Reading a nanobody interface on a RelE/ParE family toxin

A phenylalanine on a helix, exposed enough for several nanobody side chains to gather around it, marks this binding site. The target is a type II toxin-antitoxin system RelE/ParE family toxin from Alphaproteobacteria, possibly a single domain of it.

Target sequence: MGYRFSEQALNDADALYQSSLDQFGPRAAERYFAFMLNAAQFAADHPLASPERTGSSIPLRVRYFGAHLLVYQTVEGGIVIQRIFHQNQDWFDLL

Starting nanobody: EVQLVESGGGLVQAGGSLRLSCAASGFTVSENNMYWYRQAPGKEREWVAAINPEGETVYADSVKGRFTISRDNSKNTVYLQMNSLKPEDTAVYYCNVNVPTGRYINEDYWGQGTQVTVSS

In silico complex, binder last:
């Protein structure tokens, strides 16, 4: 099973990478980005292992990685990553 | 260079146990999702178990409760403990990793496999 990033999730990922680079340098940023990609792949392989968030027409699920989380939906053949948030954001209100 | 080398396979009677090892090099096991697959003669390769960097484990229904995936980060090695073996578990067992090798670029790596044969 595979994953895709929505256009908004790609922007979120770029912002995350830049923030990590600015705070911790290039080696740490690359490792954290790989950690995110591994979390996305694991969610794609086991989409029901993460809690479902209800209240929309499309069920959304959340998977945490480090200080961040992936918001995704299941689709035929895999998942789509819709957003990436820092856990300290009011991310529920931003959906 | 990424390499995966499986070992520990063999012939065992039904009800017995085996422990498979997957020695990894070229990447850090504790930073990647690690998988076991198996392929019986004439069948498609099927997923068996997974462990992620956080240590979360997931199993195929057919092996749940009998198989345990684990790792030893100091040896960069993944294990599959197989208990209560059945003839249906007879297969070549493969270790697998999908490694990020660039931004949004992943490569899939497989070991050569180790044969497990369970006799009745």
């Amino acid at each position: 099973m595979g994953y895709r990033f929505s256009e908004q999730a790609l922007n979120d990922a770029d912002a995350l990478y830049q923030s990590s680079l600015d705070q911790f340098g290039p080696r740490a940023a690359e490792r954290y980005f790989a950690f995110m990609l591994n979390a996305a792949q694991f969610a794609a392989d086991h989409p029901l292992a993460s809690p479902e968030r209800t209240g929309s027409s499309i069920p959304l699920r959340v998977r945490y990685f480090g200080a961040h989380l992936l918001v995704y939906q299941t689709v035929e053949g895999g998942i789509v990553i819709q957003r990436i948030f820092h856990q300290n954001q009011d991310w529920f209100d931003l959906l | 260079e990424v390499q995966l080398v499986e070992s520990g396979g063999g012939l065992v009677q039904a009800g017995g146990s085996l422990r498979l090892s997957c020695a990894a090099s070229g990447f850090t096991v504790s930073e990647n999702n690690m998988y076991w697959y198996r392929q019986a003669p004439g069948k498609e390769r099927e997923w068996v178990a997974a462990i992620n960097p956080e240590g979360e484990t997931v199993y195929a229904d057919s092996v749940k409760g009998r198989f345990t995936i684990s790792r030893d980060n100091s040896k960069n090695t993944v294990y599959l403990q197989m208990n209560s073996l059945k003839p249906e578990d007879t297969a070549v067992y493969y270790c697998n990793v999908n490694v990020p090798t660039g931004r949004y670029i992943n490569e899939d790596y497989w070991g050569q496999g180790t044969q497990v044969t369970v006799s009745s």

All structures and outcomes here are a model's predictions, untested by experiment. Numbering is sequential along each chain, with no antibody scheme. Each mutant is made from, and compared with, the best design so far, called the incumbent. Replacements are always in the nanobody, and the residues they touch belong to the target.

Glu56 in the nanobody's CDR2 loop forms a salt bridge with the target's Arg63. What follows from changing glutamate 56 to serine? Predicted affinity falls sharply. The model cannot place the mutant reliably, perhaps because this design depends on that charge pair.

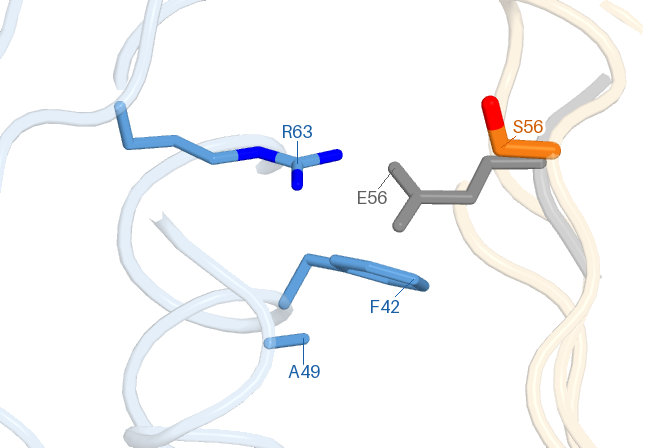
Glutamate 56 to serine near Phe42 and Arg63, with the old side chain gray, the new one orange and target residues blue. Each close-up shows one of several predicted models, with close polar atoms joined by dashes; the text follows the consensus of the predictions, so the two can differ.

Ala50 in CDR2 rests on Phe42, Asn98 in CDR3 grazes Asn38 and Gln41, and Tyr104 in CDR3 lies against Phe5, Leu10, Phe33 and Leu37. What about alanine 50 to phenylalanine, asparagine 98 to serine and tyrosine 104 to isoleucine? This is a much poorer predicted binder, with no dependable pose. Crowding at Phe42 or loss of the tyrosine's broad ring could be responsible.

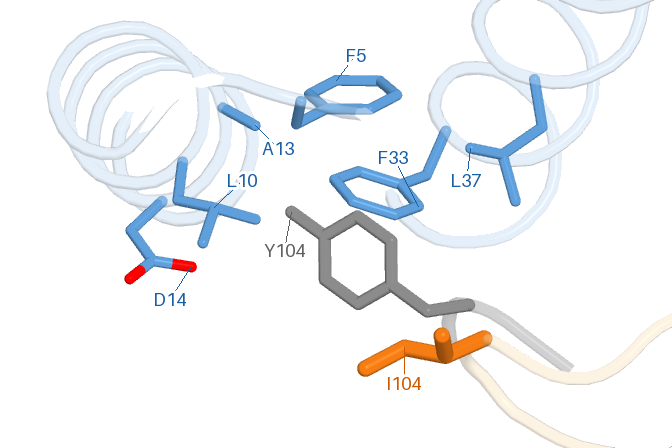
Tyrosine 104 to isoleucine, overlaid on the incumbent's pose, near Phe5, Leu10, Phe33 and Leu37.

Besides Asn98, CDR3 holds Ile105, which has no lasting contact, and Asn106, which brushes Tyr3 and Leu37. How do asparagine 98 to aspartate, isoleucine 105 to arginine and asparagine 106 to serine fare? They are expected to hurt badly. The pose becomes uncertain, which the faint original contacts do not explain.

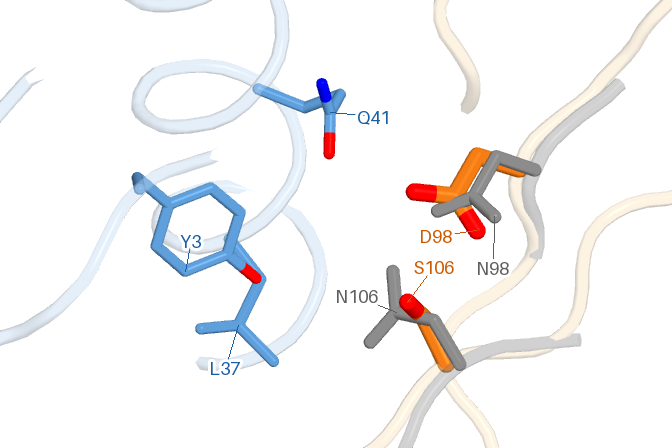
Asparagine 98 to aspartate and asparagine 106 to serine near Tyr3, Leu37 and Gln41.

Glu54 in CDR2 touches Phe35. In CDR3, Pro100 covers Ala34, Leu37 and Asn38, while Arg103 pairs with Glu30, hydrogen-bonds to Tyr17 and leans on Tyr17 and Phe33. What comes of glutamate 54 to lysine, proline 100 to valine and arginine 103 to valine? The mutant is far less likely to bind, by the model, and finds no settled position. Valine cannot reproduce arginine's polar contacts, one possible cause.

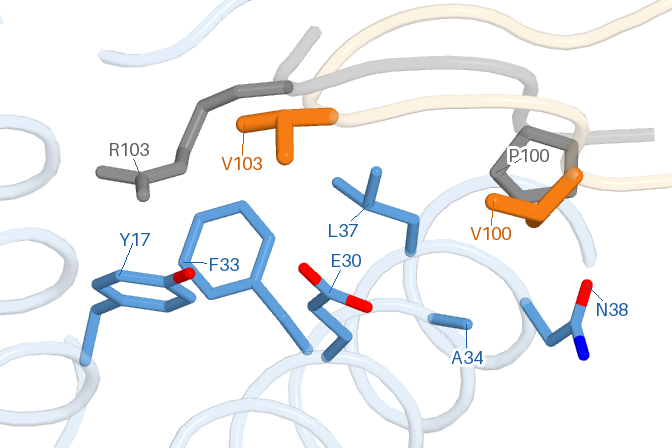
Proline 100 and arginine 103 to valine near Tyr17, Glu30, Phe33 and Leu37.

With Glu56 paired to Arg63, Pro100 on Leu37 and Arg103 paired to Glu30, what is the effect of glutamate 56 to arginine, proline 100 to arginine and arginine 103 to tyrosine? Predicted affinity drops steeply, leaving no trustworthy pose. Both charge pairs are removed, and Arg56 may repel the target's Arg63.

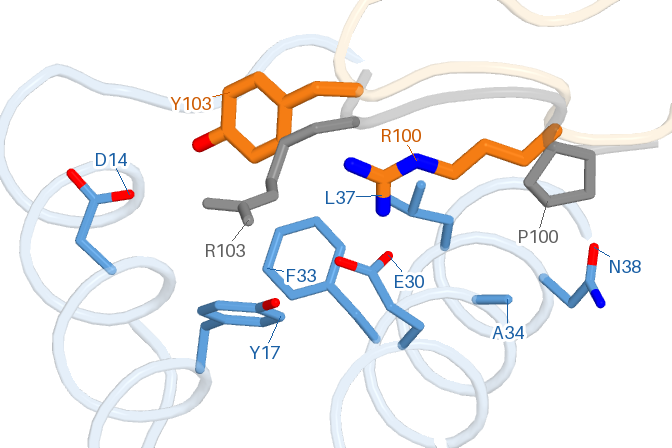
Arginine 103 to tyrosine and proline 100 to arginine, overlaid on the incumbent's pose, near Tyr17, Glu30 and Leu37.

What if the partner of Arg63 changes alone, glutamate 56 to valine? The replacement is expected to hurt, and the placement is unreliable. Like serine, valine lacks the charge that seems to steady this design.

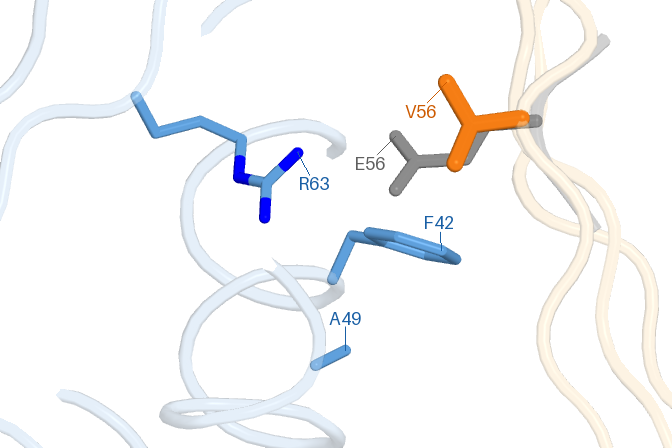
Glutamate 56 to valine near Phe42, Ala49 and Arg63.

Tyr35 in CDR1 touches and hydrogen-bonds to Asp45. How does tyrosine 35 to phenylalanine compare? It makes a much poorer predicted binder, without a clear pose. Only a hydroxyl is removed, suggesting that this polar spot needs a hydrogen-bonding group.

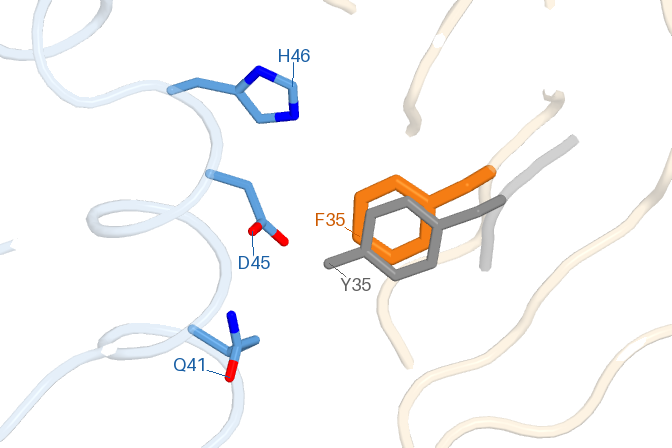
Tyrosine 35 to phenylalanine near Gln41, Asp45 and His46.

Asn33 in CDR1 bonds to the backbone of Asn38 and touches Asn38 and Phe42, while Tyr35 holds Asp45 and Arg103 holds Glu30. What do asparagine 33 to tyrosine, tyrosine 35 to phenylalanine and arginine 103 to aspartate do? By the model, binding becomes far less likely, and no firm pose emerges. Phe35 in the nanobody is already costly alone, so the other replacements cannot be judged.

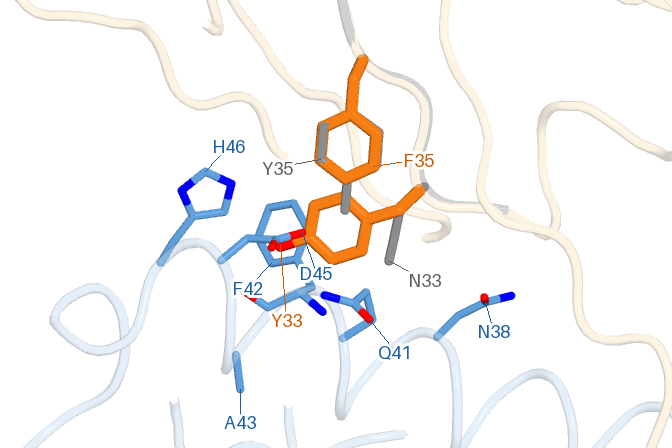
Asparagine 33 to tyrosine and tyrosine 35 to phenylalanine, overlaid on the incumbent's pose, near Asn38, Phe42 and Asp45.

Asn32 in CDR1 hydrogen-bonds to Asn38, Glu54 touches the target's Phe35, and Tyr104 covers the patch around Phe5. What about asparagine 32 to tyrosine, glutamate 54 to leucine and tyrosine 104 to methionine? Predicted affinity falls a long way, and the docking is doubtful. Losing the hydrogen bond or the aromatic ring may contribute.

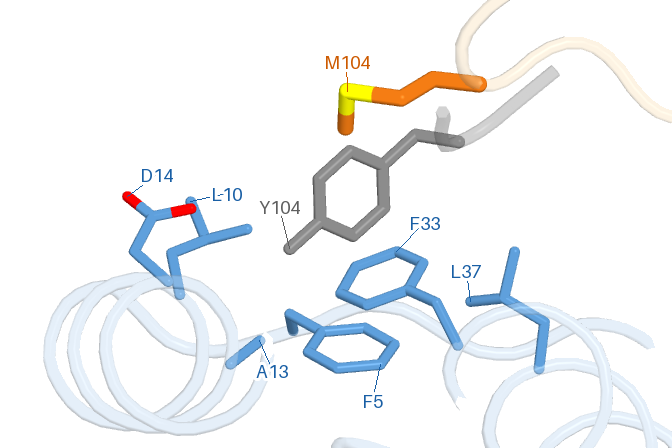
Tyrosine 104 to methionine, overlaid on the incumbent's pose, near Phe5, Leu10, Phe33 and Leu37.

Pro100 sits against Ala34, Leu37 and Asn38. What does proline 100 to isoleucine do? It is expected to help, and this mutant becomes the incumbent. Ile100 touches Ala34 and Leu37 but leaves Asn38, so its branched hydrocarbon probably suits the nonpolar part of that helix.

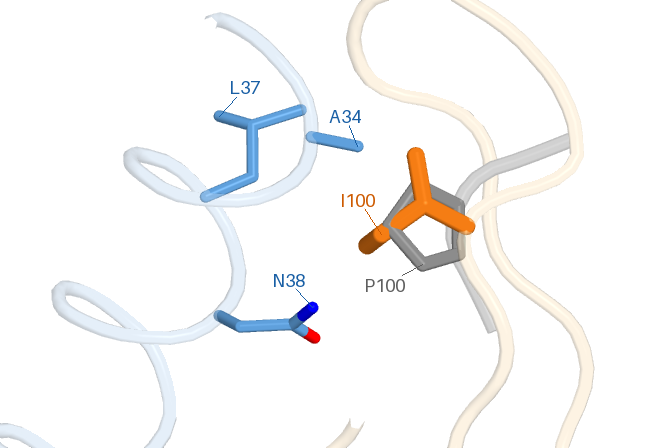
Proline 100 to isoleucine near Ala34, Leu37 and Asn38.

Tyr35 bonds to Asp45, Asn52 in CDR2 rests on Phe42, and Ile100 meets Ala34 and Leu37. How do tyrosine 35 to tryptophan, asparagine 52 to serine and isoleucine 100 to phenylalanine fare? The result is a better predicted binder, and all three carry forward. Trp35 hydrogen-bonds to His46, Ser52 stays on Phe42, and Phe100 lies on Leu37 and Asn38. The nanobody's Asn33 gains bonds to Asn38 as its Glu31 loses one. Tryptophan's ring NH may preserve the polar role at 35, though no replacement can be credited alone.

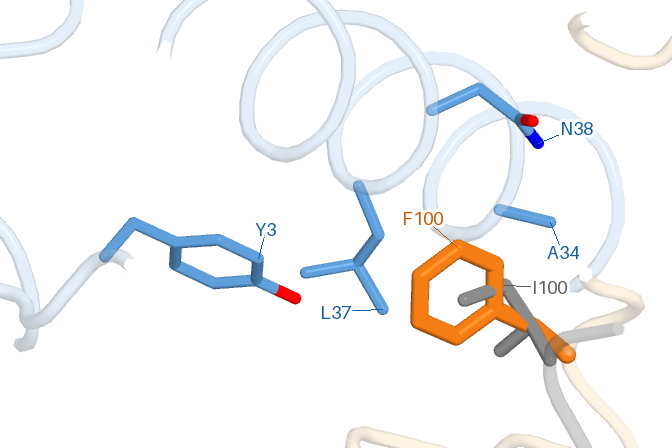
Isoleucine 100 to phenylalanine near Ala34, Leu37 and Asn38.

Now Ser52 touches Phe42, Asn98 skims Asn38, and Phe100 meets Leu37 and Asn38. What follows from serine 52 to asparagine, asparagine 98 to phenylalanine and phenylalanine 100 to proline? These are expected to hurt greatly, and the pose is unresolved. Two restore starting residues, so suspicion falls on a bulky nonpolar ring at 98, without proof.

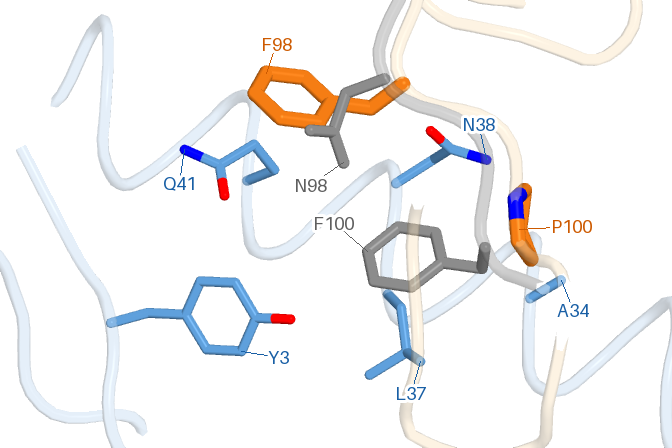
Phenylalanine 100 to proline and asparagine 98 to phenylalanine near Leu37, Asn38 and Gln41.

Trp35 bonds to His46, Pro53 in CDR2 touches the target's Phe35, and Arg103 now pairs with Asp14 while lying on Tyr17 and Phe33. What about tryptophan 35 to tyrosine, proline 53 to serine and arginine 103 to leucine? The mutant is less likely to bind, by the model. Tyr35 returns to Asp45, and Ser53 and Leu103 keep the nonpolar contacts. The nanobody's Glu31 regains its bond to Asn38, but Asn33 loses bonds there and Tyr104 leaves Phe5. Those losses and the missing salt bridge plausibly share the blame.

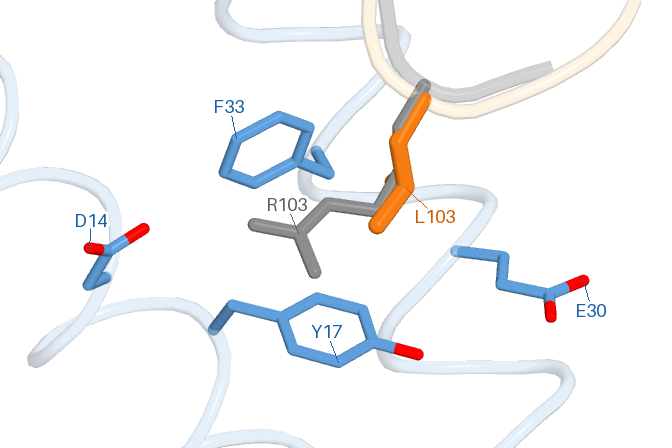
Arginine 103 to leucine near Asp14, Tyr17 and Phe33.

What happens with arginine 103 to leucine alone, at the position paired with Asp14? Predicted affinity falls sharply. Leucine still touches Tyr17 and Phe33, which points to the charge as arginine's main contribution. The contacts do not explain why the preceding mutant suffers less.

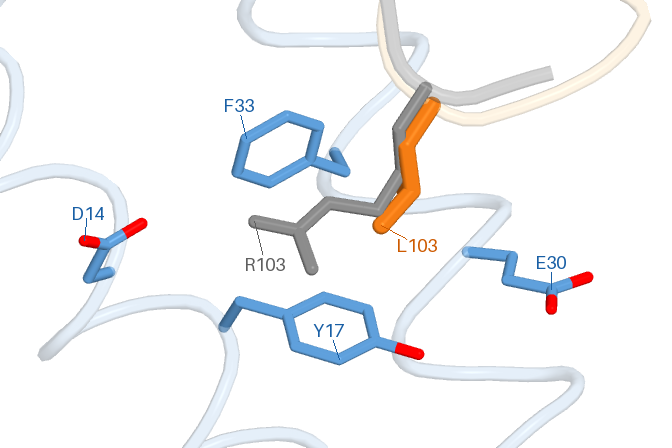
Arginine 103 to leucine as a single replacement near Asp14, Tyr17 and Phe33.

Glu56 pairs with Arg63, Arg103 pairs with Asp14, and Tyr104 covers Phe5, Phe33 and Leu37. What comes of glutamate 56 to arginine, arginine 103 to leucine and tyrosine 104 to phenylalanine? This is a far poorer predicted binder that the model cannot seat reliably. Leu103 could account for much of that, and like charges facing each other at Arg63 may add to it.

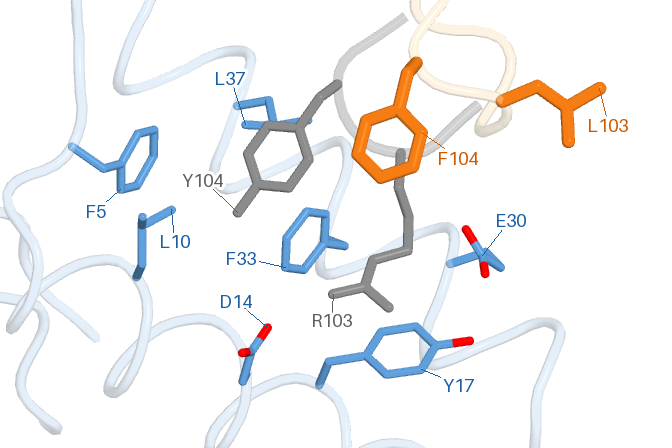
Tyrosine 104 to phenylalanine and arginine 103 to leucine, overlaid on the incumbent's pose, near Phe5, Asp14 and Phe33.

Glu56 holds Arg63, Asn98 skims Asn38, and Phe100 lies on Leu37 and Asn38. How do glutamate 56 to serine, asparagine 98 to arginine and phenylalanine 100 to proline fare? Predicted affinity rises greatly, making this the incumbent. Arg98 forms a salt bridge with Asp45, Ser56 touches Phe42 and hydrogen-bonds to Arg63, and Pro100 keeps Leu37 and Asn38. In CDR2, Glu54 gains Tyr64 and Phe65, and Val58 gains Ala49; in CDR3, Arg103 leaves Tyr17 and Phe33, and Tyr104 leaves Phe33. The new charge pair may be what makes the previously costly Ser56 acceptable, but its effect is not isolated.

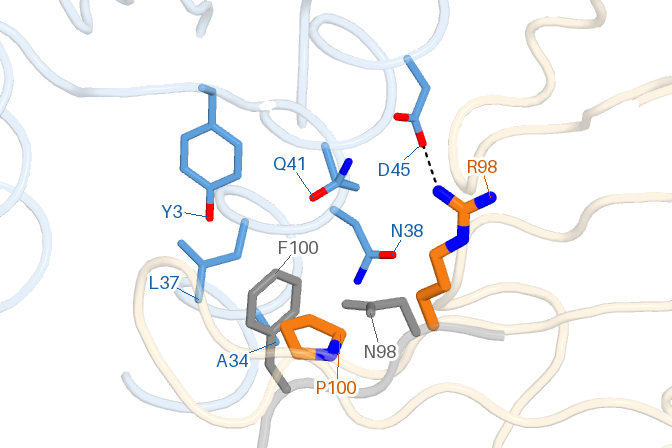
Phenylalanine 100 to proline and asparagine 98 to arginine near Leu37, Asn38 and Asp45.

That mutant is the best overall, a far better predicted binder than the start, with a confidently modelled interface. It carries Trp35, Ser52, Ser56 and Arg98, with the original proline back at 100.

Final nanobody: EVQLVESGGGLVQAGGSLRLSCAASGFTVSENNMWWYRQAPGKEREWVAAISPEGSTVYADSVKGRFTISRDNSKNTVYLQMNSLKPEDTAVYYCNVRVPTGRYINEDYWGQGTQVTVSS

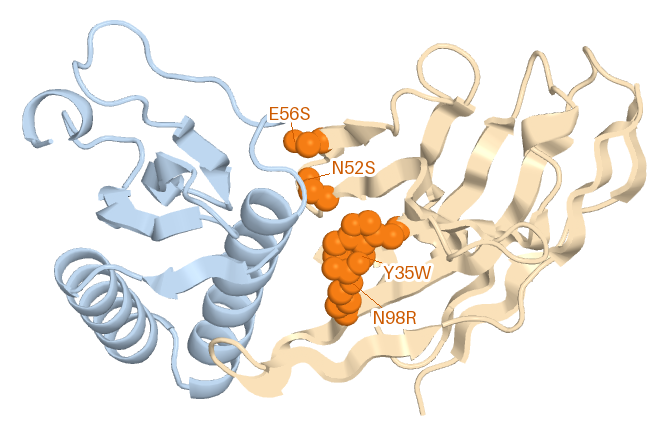
The final complex, with the target pale blue, the nanobody pale orange and side chains that differ from the start as orange spheres.

The predictions favor compact nanobody side chains at 50, 52, 56 and 58 around the target's Phe42, with Asn33 bonding to Asn38. They favor a hydrogen-bonding aromatic at 35, facing Asp45 or His46, and a nonpolar residue at 100 against Leu37. The best design answers the target's Asp45 and Asp14 with arginines at 98 and 103, pairs Glu31 with the target's Arg31, and lays Tyr104 along the strand from Tyr3 to Phe5, with backbone hydrogen bonds. The clearest things to avoid are phenylalanine at 35, leucine in place of the charge at 103, and removing the glutamate opposite Arg63 without support elsewhere. Arginine at 56 and substitutes for Tyr104 also look unpromising, although they appear only alongside other replacements.